User: The target is a PilZ domain protein from Planctomycetota.

Target sequence: MPLTLGPQAQHEGREHPRIPLPAMYTLLRLRKLDAPHFDRTGHIYDISMSGIRFELDFPLEPGEQVEVKIMLPGSSQLTFSASGTIIRMHTDDECGPVRMGLAFNEFGSINERIKLQQYINYRGFLPEDAPSRAA

Starting minibinder sequence: MTNREVREAVHAAFYRLEALEKAGKLTPEGTIDVLRDLYRELRANGVSAELAVYEASEIADLIMDTEEEAARIRRLVKEMAEEVENQ

Model: All structures and outcomes here are predictions from a model, and real binding may differ.

User: What happens when the binder's Asn3 goes to Asp, His11 to Leu and Tyr54 to His?

Model: This mutant ranks better than the start and becomes the current lead. In the binder's first helix, His11 hydrogen-bonds to the backbone of the target's Tyr25. Leu gives up that bond and a contact with Thr26 but still rests against Tyr25 and Leu27, plausibly a good setting for a nonpolar side chain.

Asp3 loses the contacts Asn made with the target's Glu128 and Ala130, and lies near the like charge of Asp129. In the third helix, His54 keeps Tyr's hydrogen bond to the target's Gln77 backbone. All three substitutions carry forward, and none can be credited alone.

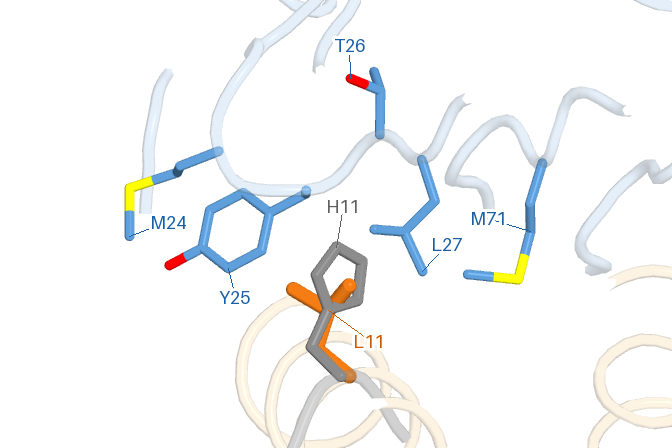
His11 to Leu near the target's Tyr25 and Leu27, with the old side chain gray, the new one orange and target residues blue. Only one of the repeated predictions is pictured each time, with dashes for its possible hydrogen bonds; the description keeps to bonds found in a majority of the models.

User: What about Glu58 to Phe?

Model: That is a large predicted loss against the current lead. Glu58, in the third helix, hydrogen-bonds to both the side chain and backbone of the target's Thr79. Phe can make neither bond and leans on Gln77 instead, while the binder's Val10 loses contact with the target's Met71. The ring may be too bulky for this spot.

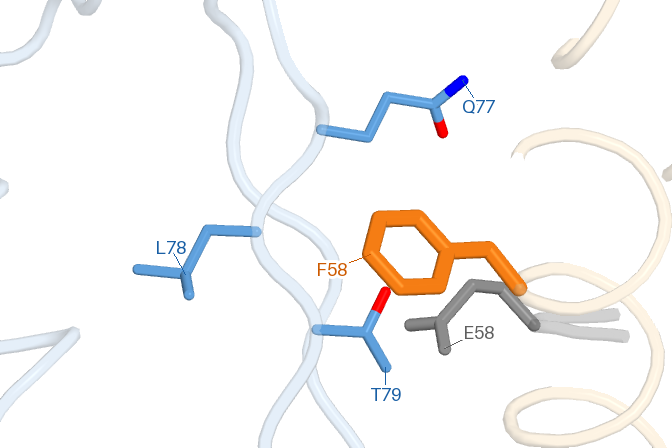
Glu58 to Phe, with the target's Gln77, Leu78 and Thr79.

User: And Leu62 to Tyr?

Model: It ranks far worse. Leu62, also in the third helix, nestles among the target's Leu27, Arg29, Lys69 and Met71, all on strands. The mutant's placement is too uncertain to read contacts from, so poor fit of the larger ring is only a guess.

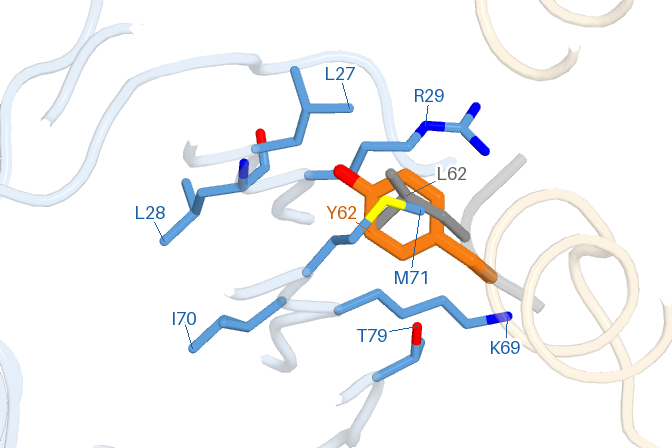
Leu62 to Tyr, shown with the target's Leu27, Arg29, Lys69 and Met71.

User: How does Leu62 to Arg fare?

Model: It is expected to hurt badly, and again no reliable arrangement of the complex emerges. Arg would bring a positive charge beside the target's Arg29 and Lys69 and remove a compact nonpolar partner for Leu27 and Met71. Either could matter.

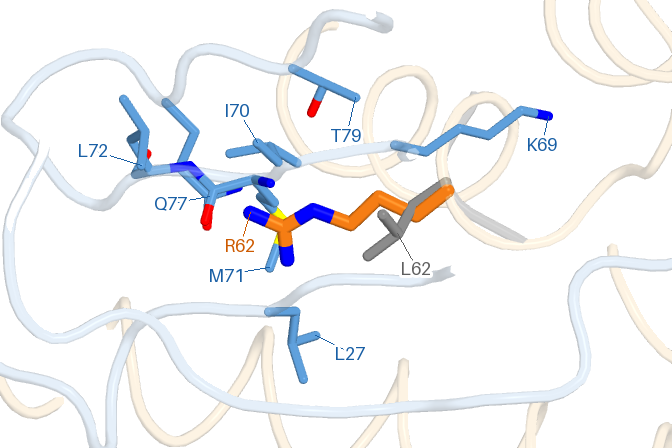
Leu62 to Arg, overlaid on the earlier design's pose, with the target's Leu27, Lys69 and Met71.

User: What does Glu55 to Ile do?

Model: The ranking is essentially unchanged, so the current lead keeps Glu. From the third helix, Glu55 lies against the target's loop residue Gln77 and hydrogen-bonds to it. Ile preserves the contact without the bond, which suggests that this bond is dispensable.

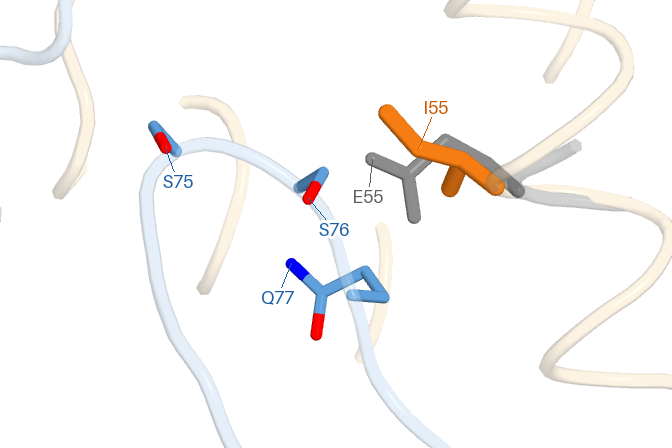
Glu55 to Ile beside the target's Ser75, Ser76 and Gln77.

User: And Tyr15 to Phe?

Model: This mutant ranks about level with the current lead and is not kept. Either ring, projecting from the first helix, rests on the target's Leu27. The hydroxyl, their only difference, seems to add little.

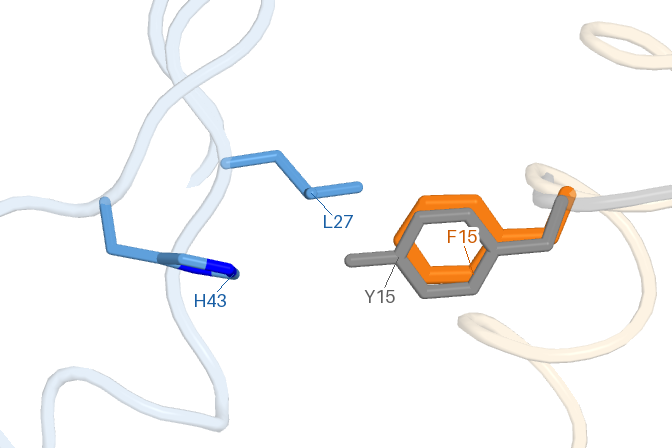
Tyr15 to Phe, with the target's Leu27 and His43.

User: What comes of Glu58 to Ser?

Model: It brings a predicted gain, and Ser58 joins the current lead. The much shorter side chain gives up Glu's contacts with the target's Thr79 and hydrogen-bonds to Gln77 instead. The Thr79 bonds therefore look unnecessary, and their loss alone would not explain the Phe result. A small polar residue may simply fit more easily between the helix and the target.

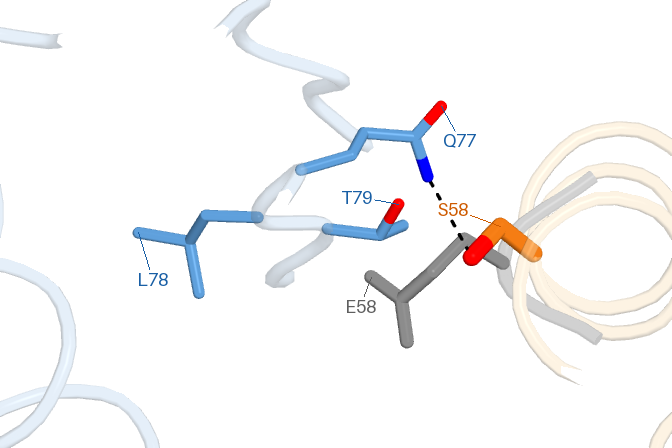
Glu58 to Ser, with the target's Gln77, Leu78 and Thr79.

User: What if Asp3 goes to Leu, Glu21 to Tyr and Leu62 to Tyr together?

Model: The combination ranks far worse than the current lead. Leu3 settles against the target's Ser75, which Asp only grazes. Tyr21, in the first helix, replaces Glu's salt bridge to the target's Arg29 with a hydrogen bond and packing. Tyr62 keeps Leu's neighbors and adds hydrogen bonds to the target's backbone at Leu28 and Arg29.

Elsewhere, the binder's Phe14 loses the target's Thr41, and its Arg7 and Ser58 lose their bonds to Gln77. Tyr62 is a likely culprit given its earlier result alone, but the other two substitutions may contribute.

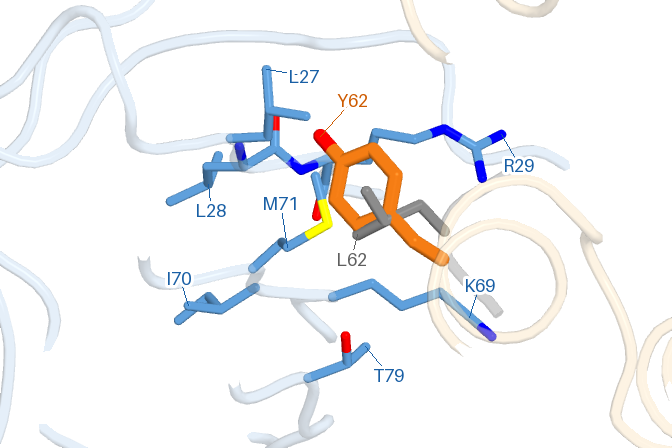
Leu62 to Tyr among the target's Leu27, Leu28, Arg29 and Met71.

User: How about Phe14 to Ser?

Model: The predicted loss is large. Phe14 reaches from the first helix across the target's Leu27, Arg29 and Thr41, whereas Ser only brushes Leu27 and Met71. The binder's Arg7 and Ser58 also lose their bonds to the target's Gln77. A few contacts appear elsewhere, but they apparently cannot replace the ring's broad cover of the strands.

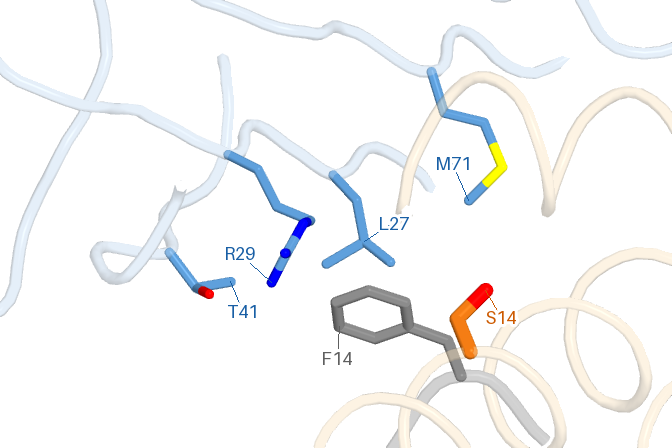
Phe14 to Ser, with the target's Leu27, Arg29, Thr41 and Met71.

User: What is the effect of Asp65 to Glu?

Model: It is expected to hurt. Asp65, in a binder loop after the third helix, hydrogen-bonds to the target's His37 and the backbone of Phe38. Glu keeps both bonds and adds packing against Phe38, so the contacts do not explain the loss.

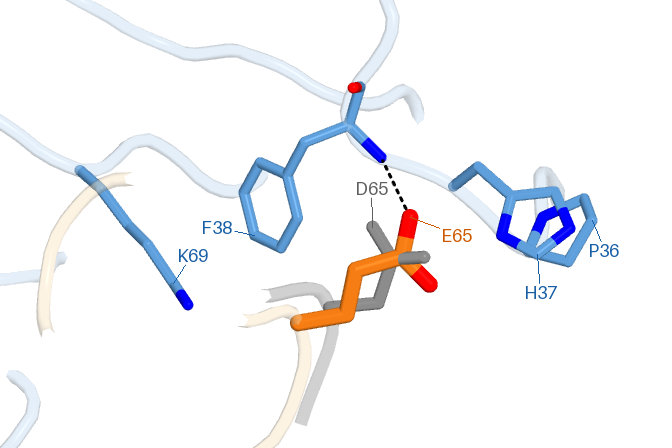
Asp65 to Glu next to the target's His37 and Phe38.

User: And Phe14 to Ala, Ala52 to Ser and Asp65 to Glu in one mutant?

Model: Together they rank far worse. Ala14 retains only a faint touch on the target's Leu27, losing Arg29 and Thr41. Position 52, in the third helix, has no consistent contact with the target as Ala or Ser, and Glu65 behaves as before. Losing the ring probably matters, though this mutant cannot apportion the damage.

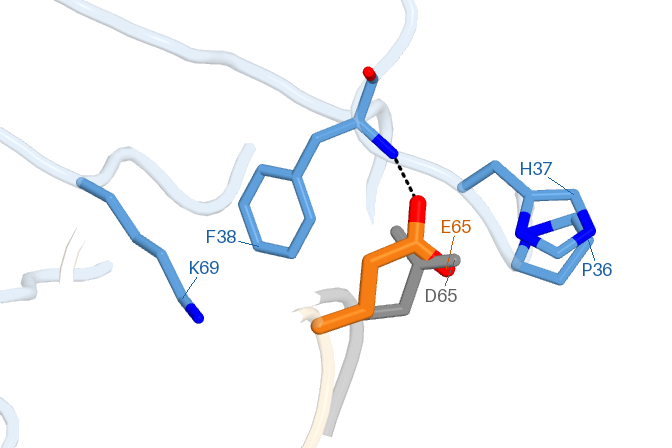
Asp65 to Glu, with the target's Pro36, His37, Phe38 and Lys69.

User: What about Phe14 to Ala by itself?

Model: That alone gives a large predicted loss. Ala again hardly reaches the target's Leu27, the binder's Leu62 loses the target's Ile70, and the bonds from Arg7 and Ser58 to the target's Gln77 disappear. Since polar Ser and nonpolar Ala both fare poorly, the missing bulk is the likely cause.

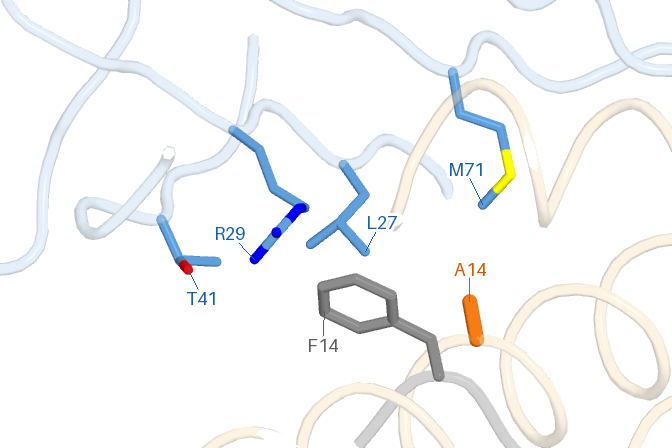
Phe14 to Ala, with the target's Leu27, Arg29, Thr41 and Met71.

User: How does Leu62 to Gln do?

Model: It ranks far below the current lead. Gln still lies against the target's Arg29, Lys69 and Met71 and hydrogen-bonds to the Ile70 backbone, but no longer packs against Leu27 or Ile70. A polar amide seems a poor exchange for Leu's nonpolar branch, even at a similar size.

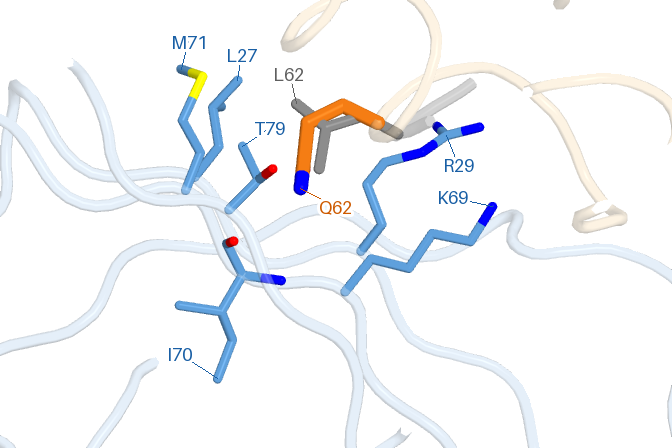
Leu62 to Gln among the target's Leu27, Arg29, Lys69, Ile70 and Met71.

User: What follows from Phe14 to Leu, Tyr15 to Val and Ser58 to Asn?

Model: The set is expected to hurt greatly. It removes two rings that rest on the target's Leu27 and enlarges the residue that bonds to Gln77. The model cannot place this mutant with confidence, so its contacts are unknown. Shrinking Phe14 fits the earlier losses there, but no single substitution can be blamed.

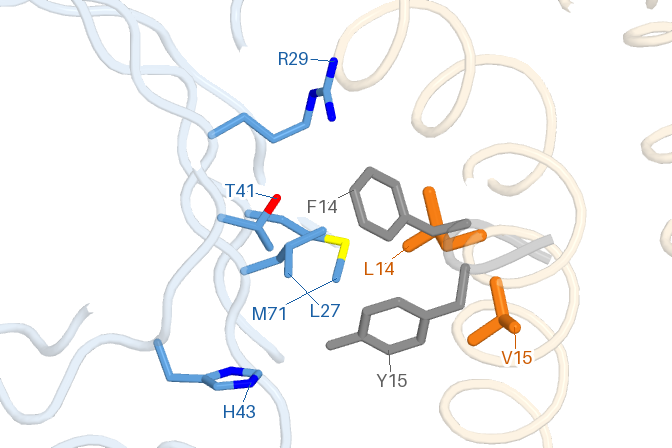
Phe14 to Leu and Tyr15 to Val, with the target's Leu27, Arg29, Thr41 and His43.

User: And Glu18 to Asp?

Model: The result is a large predicted loss. Glu18, in the first helix, forms a salt bridge with the target's Arg29 and a hydrogen bond with Thr41. Asp, one carbon shorter, keeps the bridge but loses Thr41, and a new bond from the binder's Tyr15 to the target's His43 does not make up for it. Reach seems to matter here, beyond charge.

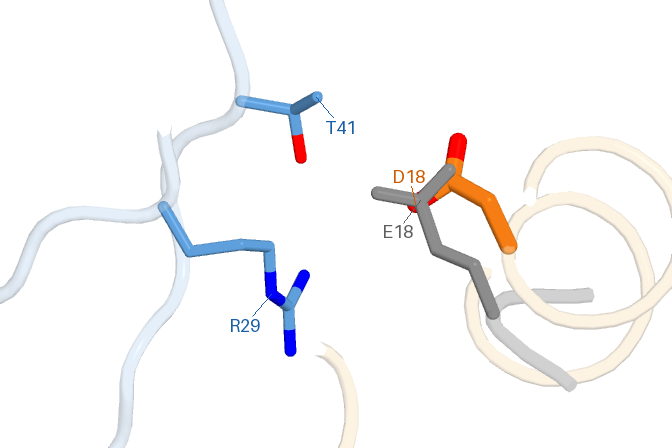
Glu18 to Asp, with the target's Arg29 and Thr41.

User: What does Arg7 to Ile do?

Model: This mutant ranks better and becomes the current lead. Arg7, in the first helix, lies against the target's loop residues Tyr25, Pro73 and Gln77, and hydrogen-bonds to Gln77. Ile keeps all three neighbors without the bond, and a compact nonpolar side chain may suit the Tyr and Pro rings better.

The binder's Asp3 now rests on the target's Ser75, while its Leu51 and His54 engage Ser76. Ser58 also loses its bond to the target's Gln77, so neither that bond nor Arg7's appears essential.

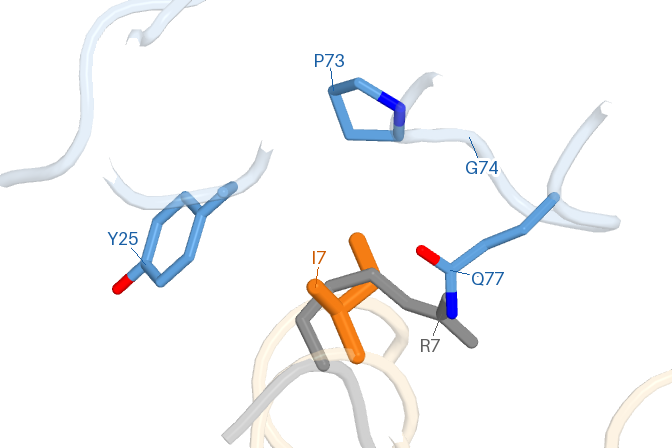
Arg7 to Ile beside the target's Tyr25, Pro73 and Gln77.

User: With Ile7 in place, what about Leu62 to Tyr?

Model: It ranks far worse than the current lead. Tyr touches all of Leu's neighbors, reaches the target's Leu28 and hydrogen-bonds to the Leu28 and Arg29 backbone. Yet the binder's Ile7, Val10 and Phe14 lose contact with the target's Gln77, Met71 and Thr41, respectively. The larger ring may gain local contacts at the cost of nudging the first helix out of place.

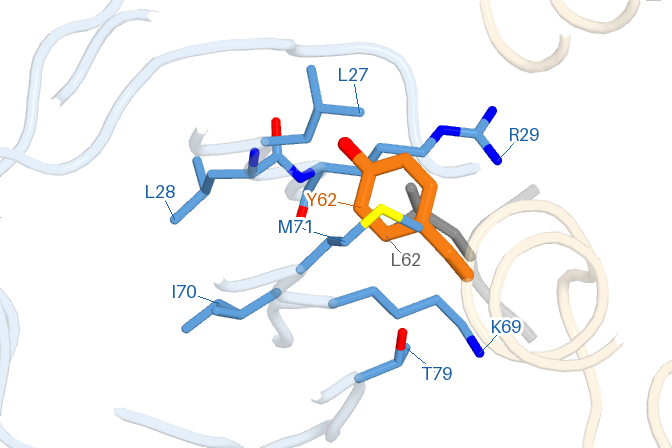
Leu62 to Tyr, with the target's Leu27, Leu28, Arg29, Ile70 and Met71.

User: Which design ranks best overall, and what does this target want from a binder?

Model: The best combines Asn3 to Asp, Arg7 to Ile, His11 to Leu, Tyr54 to His and Glu58 to Ser. It ranks far better than the start, and its interface is predicted with confidence.

Final sequence: MTDREVIEAVLAAFYRLEALEKAGKLTPEGTIDVLRDLYRELRANGVSAELAVHEASSIADLIMDTEEEAARIRRLVKEMAEEVENQ

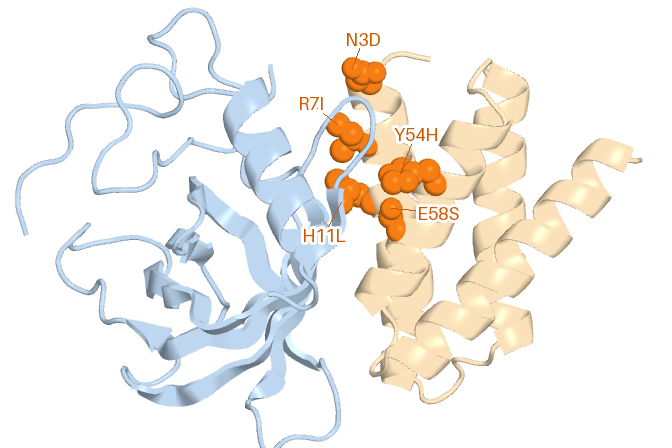
The final complex, with the target pale blue, the binder pale orange and side chains that differ from the start as orange spheres.

The predictions favor nonpolar cover of the target's strands around Leu27, Arg29 and Met71, supplied by a large ring at binder position 14 and Leu at 62. Beside these, they favor Glu18, long enough to reach both Arg29 and Thr41 on the target, and Asp over Glu at 65, facing the target's His37 and Phe38.

Toward the target's Tyr25, Pro73 and Gln77, they favor nonpolar Ile at binder position 7 and a small Ser at 58. Leu11 fits this nonpolar pattern, though it is never tested alone. Position 15 tolerates Tyr or Phe, and 55 tolerates Glu or Ile.

The predictions argue against small residues at 14, Asp at 18, Phe at 58, and Tyr, Arg or Gln at 62. Extra hydrogen bonds are not expected to compensate for disturbed packing at the center of the interface.